# Sequence changes in a nanobody against a Legionellales phosphatase

The target is a phosphatase from Legionellales: MKHYMHIANQIPKMEMKADAQAQAWARSARNVLIITNESIAETLTQANATAKRQNQPPLFCLPAGQHLTAKTLNDLIIKTYNNLSSQQSDKDNMTVSEIAWLGVMQQYACTKDGASAAKTKPQAMQHMQALLDF

The starting binder is a nanobody, numbered sequentially along its chain: EVQLVESGGGTVQPGGSLRLSCEVSGTDFRIIFMGWDRQAPGKQRELVATIFSSGVKAYADSVKGRFAISRDKDKNTVYLEMNNLKPEDTAVYYCDVLYFNIVNEVILRSWGQGTQVTVSS

Here is the predicted structure of the unmutated complex.
């Protein structure tokens, strides 16, 4: 997490500079975060799909029609990291994937007993696709 | 397959304390994290405390400074010390475990059956 947060915090600062090296650094740093977040998001998505295929409770519950994108996961990782009450050194030593797991489980809670996993409301999607019931 | 055994719920007056425990048993698993969810009637389930294998702890803002999560690494047991309890803490509390099944090579999440905590005069 230490390096992840350093990169994430430096990108907007380097993009604001009228310096070619700063701009090149910011482009490379964005690519590192995109690749990192796409890899984690796919891993989380496949873990959830594997649990479902084995008739196990889902690990987290996305609203219908939503996917974990690199952008949504990056925003969630930063939010989750900043909201941790642990000491700075402790949370900096966590892995990016540990923060990602905490973030998706907090943001995308399943139904109350968890064991029954999300009930898909077939027609509930006619309002908005922003929220799937659970 | 793991089994979760929760205990320590009950009824207390405001300002009281309770200690929840959850023992995780089974074979061929590795704990990723342990924690506690709660759900009050008519409210969404909330993850209130988490402890990672690293020992890092996370709390919901509503319980910071009042609740303390801990684990006994030798027994795969997680504890929630709940102090200065408020009527707003009334809920069913669920043990929440994310683990790796070594035999099936799959990540699974299990919740306990829940234990009622009631804070009333």

All structures and effects on binding described here are computed predictions, not measurements.

1. The first candidate carries R109->I in CDR3, where the arginine lies against target L59 and M105 and hydrogen-bonds to the backbone of that leucine. The change is predicted to destabilize the complex severely, and the starting design remains the parent sequence. No reliable binding mode emerges, so the cause is uncertain, although an isoleucine side chain cannot supply the arginine's hydrogen bond.

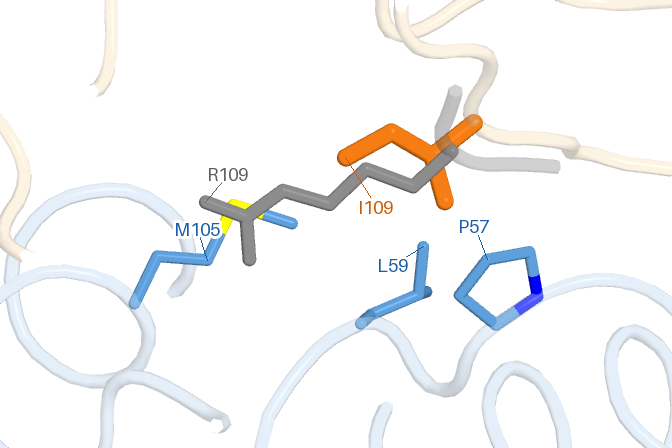
R109->I beside target P57, L59 and M105, with the old side chain in gray, the new one in orange and target residues in blue. Throughout, dashed lines are the polar contacts of just the one model drawn; the description keeps to bonds found in a majority of the models.

2. This candidate combines V56->D and K57->L in CDR2 with R109->W. In the parent sequence, V56 touches target D90 and M94, the K57 backbone hydrogen-bonds to target S86, and R109 meets target L59 and M105. The combination ranks far worse and is dropped. It cannot be placed reliably on the target. An aspartate near target D90 could be repelled, and R109 is again missing, but the effects cannot be separated.

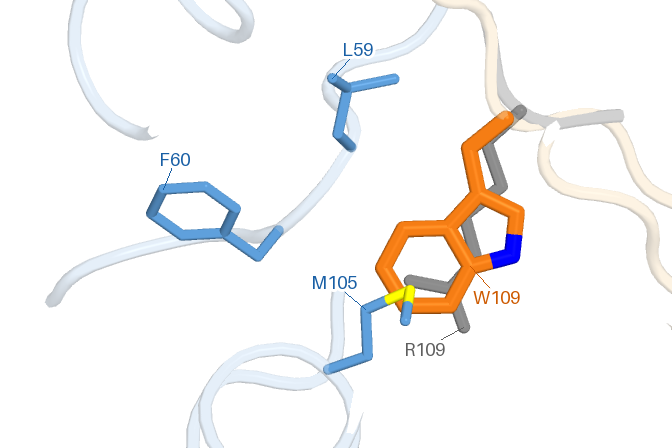
R109->W, overlaid on the parent's pose, with target L59, F60 and M105.

3. L98->I alters a CDR3 leucine that rests against W101 and M105 on a target helix. The result is a predicted loss, so leucine stays. Isoleucine reaches the same residues, and binder F33 even gains contact with target W101, so the contacts do not explain the result. Branching closer to the backbone may suit this site less well.

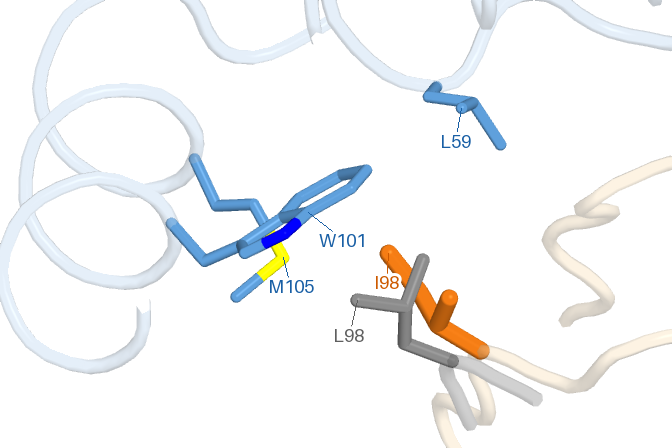
L98->I with target L59, W101 and M105.

4. V106->I adds a methyl group to a CDR3 side chain that touches the helical target residues T50 and Q54. The candidate ranks better and becomes the parent sequence. Isoleucine keeps the same partners, and its extra carbon plausibly fits a little more closely against the helix.

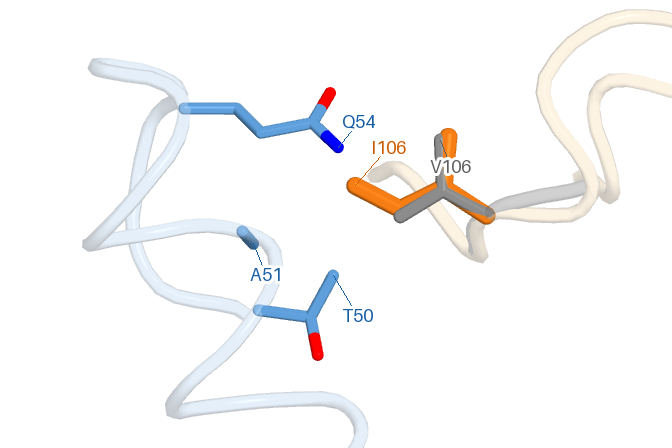
V106->I with target T50, A51 and Q54.

5. V56->S puts a small polar residue in place of the CDR2 valine lying against target D90 and M94. The change is predicted to stabilize the complex and is carried forward. Serine retains the M94 contact, and the nanobody shifts on the target. Binder S54 now hydrogen-bonds to target E98, and the K57 backbone bonds to target D90, including its main chain. In exchange, binder K57 loses its bond to target S86, binder Q44 its bond to the target A117 backbone, and binder L47 its contact with target Q106. Removing the valine probably lets CDR2 settle into a more favorable hydrogen-bonding arrangement.

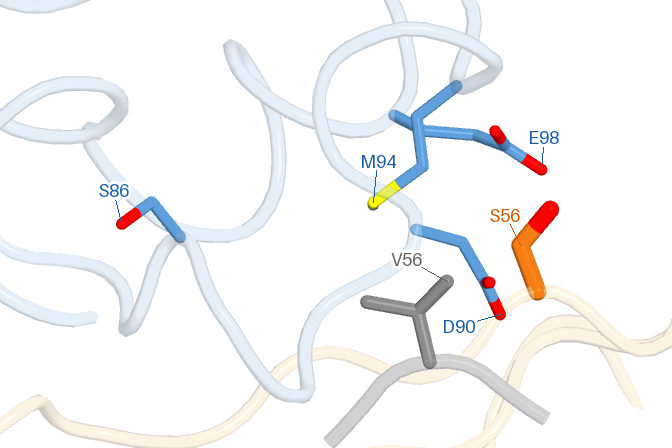
V56->S with target S86, D90, M94 and E98.

6. Y59->H replaces a CDR2 tyrosine that leans on target Q88 while its backbone hydrogen-bonds to S85 and S89 in the same target loop. The candidate ranks about level with the parent sequence, which is retained. Histidine preserves these contacts and adds a hydrogen bond to the target Q88 backbone. That bond may do little more than replace one with water.

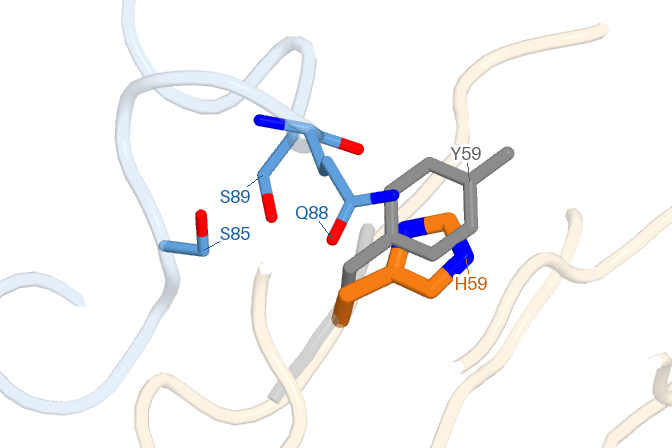
Y59->H with target S85, Q88 and S89.

7. S54->T, K57->Q and L98->R are made together. Beforehand, S54 hydrogen-bonds to target E98, the K57 backbone bonds to target D90, and L98 sits against target W101 and M105. A large predicted loss follows, and none is kept. T54 maintains its bond and R98 reaches the leucine's partners, but Q57 only grazes target D90 and M94, and binder D61 loses its main-chain bond with target N83. Either the lost backbone bonds or a charge on a nonpolar patch could be responsible.

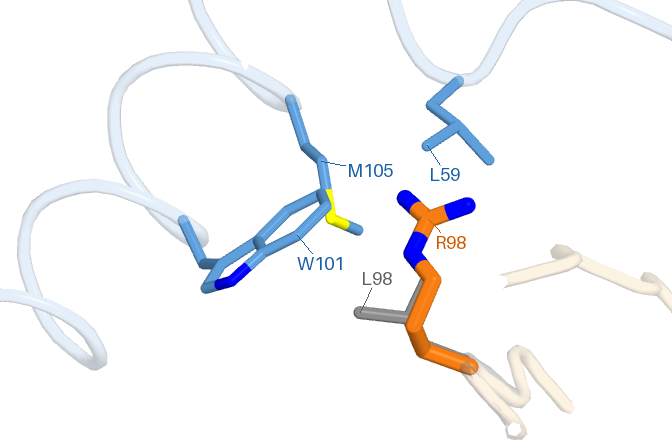
L98->R with target L59, W101 and M105.

8. The next candidate joins Y59->R, I106->V and R109->P. In the parent sequence, Y59 engages target S85, Q88 and S89, I106 touches target T50, A51 and Q54, and R109 lies on target M105. It ranks far worse and is set aside. R59 adds hydrogen bonds to target Q88, V106 no longer reaches target A51, and P109 meets target P58 and L59 instead of M105. The binder's R45 backbone gains a bond to target Q106, but its S54, F67 and N104 lose theirs to target E98, Q88 and Q54, respectively. Proline may distort CDR3, though its effect is not isolated.

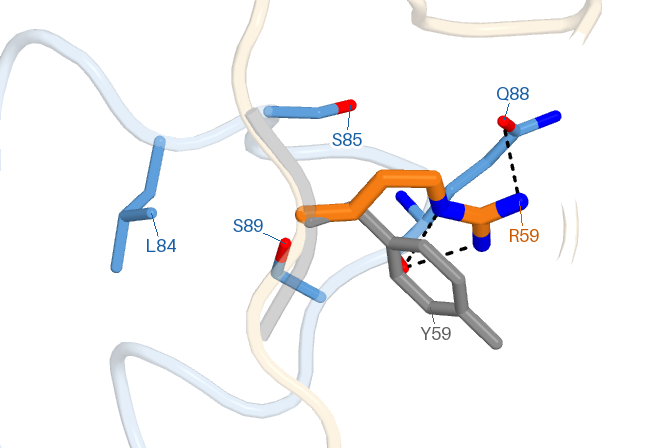
Y59->R with target L84, S85, Q88 and S89.

9. Y59->N removes the aromatic ring from the binder residue that adjoins target S85, Q88 and S89. Neither a gain nor a loss is predicted, and tyrosine stays. Asparagine makes the same backbone bonds and still touches target Q88. Together with the histidine result, this suggests that the position works mainly through its main chain.

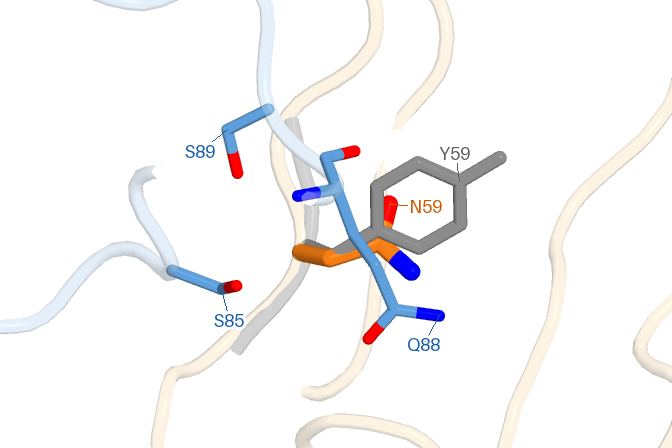
Y59->N with target S85, Q88 and S89.

10. L98->E introduces an acid where the binder's leucine meets target W101 and M105. It is predicted to destabilize the complex and is not adopted. Glutamate keeps only the W101 contact, while binder R109 gains a hydrogen bond to the target M105 backbone. The likely cost is stripping water from a carboxylate beside nonpolar side chains.

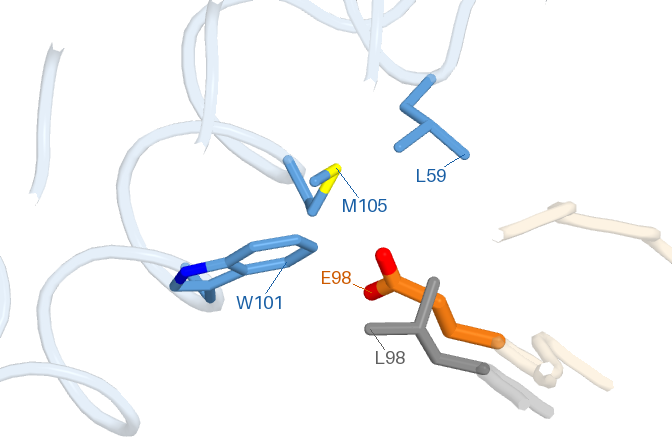
L98->E with target L59, W101 and M105.

11. S56->W places a large aromatic group at the CDR2 serine that touches target M94. This candidate ranks worse, leaving the parent sequence unchanged. Tryptophan spreads over target D90, N93 and M94, and binder L47, K64 and R109 pick up contacts with target Q106, S85 and L59, respectively. However, the binder's K57 backbone lets go of target D90, and binder T50 leaves target L102. The rigid ring probably disturbs the CDR2 arrangement that serine allows, at a cost the added contacts do not repay.

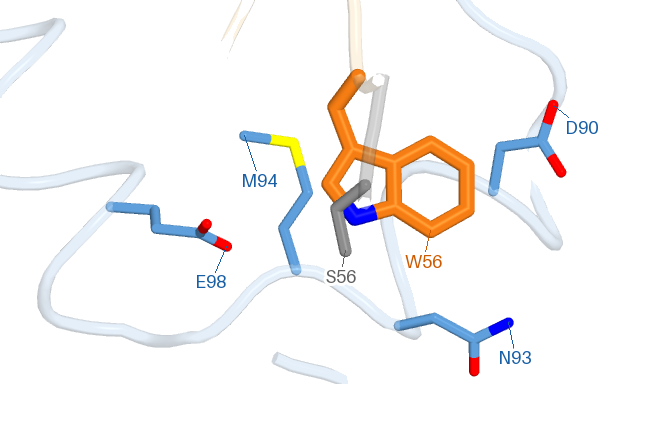
S56->W with target D90, N93, M94 and E98.

12. I107->F enlarges a CDR3 side chain nestled against target L59 and W101. The predicted effect is neutral, and isoleucine is retained. Phenylalanine has the same partners, while binder R109 gains a bond to the target M105 backbone and binder I106 loses touch with target A51. This nonpolar patch seems to accept either an aliphatic or an aromatic group.

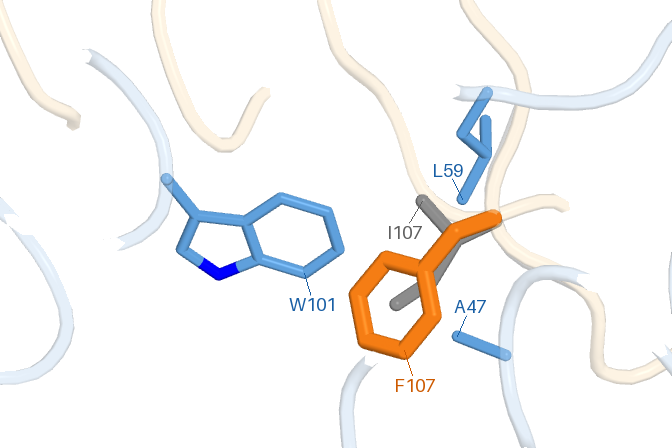
I107->F with target A47, L59 and W101.

13. L98->D substitutes a short acidic residue for the leucine beside target W101 and M105. The outcome is a predicted loss, and the parent sequence stands. Aspartate touches and hydrogen-bonds to target W101 but does not reach M105, and binder F33 moves from target M105 to L102. As with glutamate, a charged group appears to be a poor replacement for leucine's nonpolar surface, even when it finds a hydrogen bond.

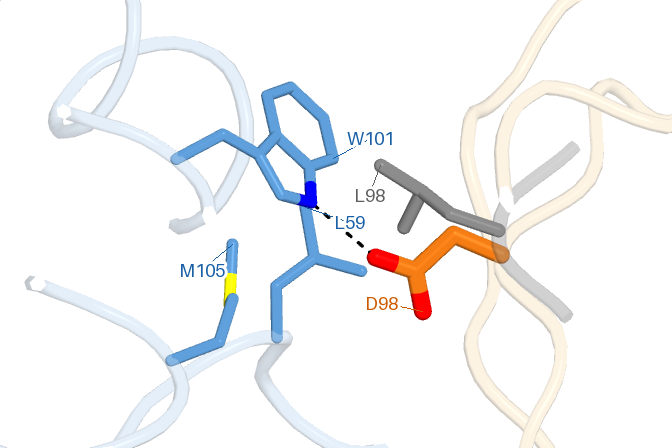
L98->D with target L59, W101 and M105.

14. S56->R brings a long, positively charged side chain to the binder position that contacts target M94. The ranking is essentially unchanged, so serine remains. Arginine lies along target D90, N93 and M94, hydrogen-bonds to the N93 backbone and forms a salt bridge with target E98. Unlike tryptophan, it leaves the binder's K57 backbone bonds intact, so size alone does not seem to govern this site. The cost of ordering and desolvating arginine may cancel its new interactions.

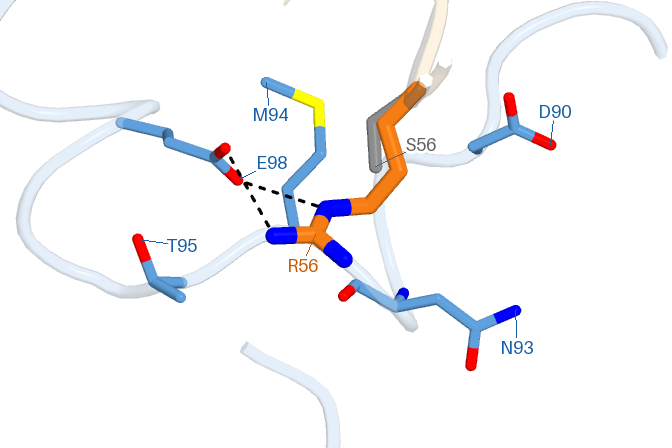
S56->R with target D90, N93, M94, T95 and E98.

15. F33->L in CDR1 is combined with L98->N and I106->W. In the parent sequence, F33 touches target M105, L98 touches target W101 and M105, and I106 touches target T50, A51 and Q54. Together the changes are predicted to destabilize the complex greatly, and they are discarded. No dependable structure of the complex is obtained. A polar residue at binder position 98 and crowding at 106 are both possible causes, but neither is established.

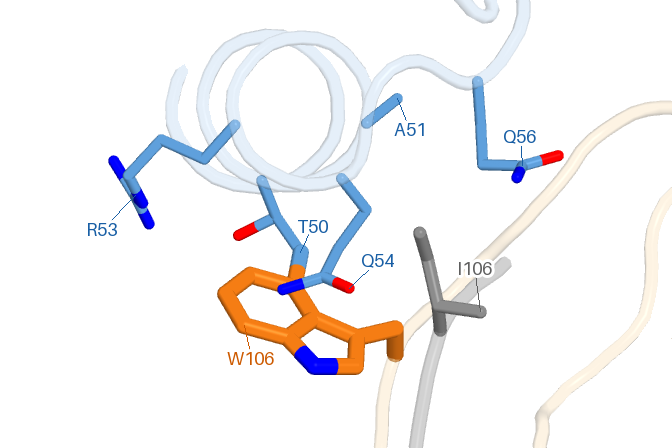
I106->W with target T50, A51, R53, Q54 and Q56.

16. G55->L adds a side chain to a CDR2 glycine that only brushes target D90. The candidate ranks far worse, and glycine is kept. Leucine finds no lasting partner, and the hydrogen bonds from binder S54 to target E98 and from binder K57 to target D90 disappear. K57 returns to target S86, and binder K64 touches target S85. Glycine probably permits a loop conformation that leucine cannot easily adopt, which would explain why a residue with so little contact matters.

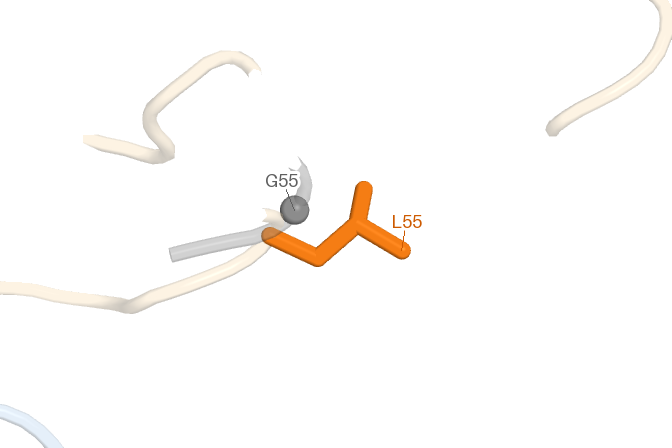
G55->L, with no target residue near enough to be drawn.

17. This candidate carries F33->Y, T50->Y and I106->V. Beforehand, F33 rests on target M105, the binder's own T50 in CDR2 meets target L102, and I106 contacts target T50, A51 and Q54. The result is a predicted gain, and the changes are adopted. Y50 keeps the L102 contact and hydrogen-bonds to target Q106, Y33 only skims target M105, and V106 retains the isoleucine's partners. In the binder framework, D37 gains a hydrogen bond to target Q106, and L47 meets target L84 and L102. Binder A58 loses contact with target M94, and binder L98 with target M105. The new interactions around Y50 are a plausible source of the gain, but no change is isolated here.

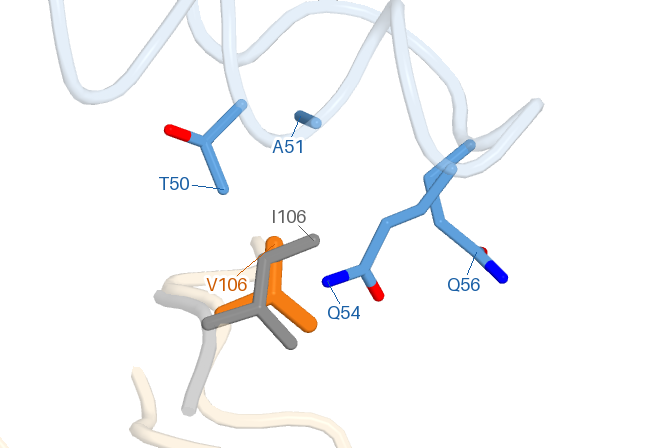
I106->V with target T50, A51, Q54 and Q56.

Candidate 17 is the best design overall. It ranks far better than the start, and its interface is predicted with confidence. Because position 106 has returned to valine, its net changes are F33->Y, T50->Y and V56->S.

Its sequence is: EVQLVESGGGTVQPGGSLRLSCEVSGTDFRIIYMGWDRQAPGKQRELVAYIFSSGSKAYADSVKGRFAISRDKDKNTVYLEMNNLKPEDTAVYYCDVLYFNIVNEVILRSWGQGTQVTVSS

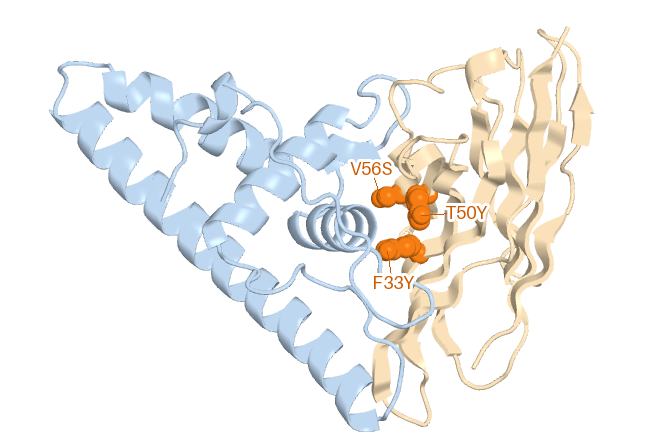
The whole final complex, with the target in pale blue, the binder in pale orange and side chains that differ from the start as orange spheres.

The predictions favor a binder that covers the target's nonpolar surface at L59, M94, W101, L102 and M105 and holds the neighboring loop with backbone hydrogen bonds. In CDR3, they prefer leucine at 98, against target W101, over isoleucine or either acid. Position 107 accepts isoleucine or phenylalanine. Position 106 suits a branched aliphatic residue: isoleucine ranks better in the direct comparison, although the best design has valine. Arginine is best retained at 109, since every candidate lacking it ranks far worse, though only the isoleucine change is tested alone.

In CDR2, the favored arrangement has F52 against target M94, E98 and L102, S54 bonded to target E98, glycine at 55, and serine at 56, where arginine does about as well. The backbones of binder residues 57 and 59 hold the target loop from S85 to D90, and the side chain at 59 can be tyrosine, histidine or asparagine. Tyrosines at binder positions 33 and 50 are favored as part of a combination in which Y50 and framework D37 and L47 gather around target Q106. The predictions argue against an acid at 98, leucine at 55 and tryptophan at 56, and more generally against adding side-chain contacts at the expense of the CDR2 backbone bonds to target D90.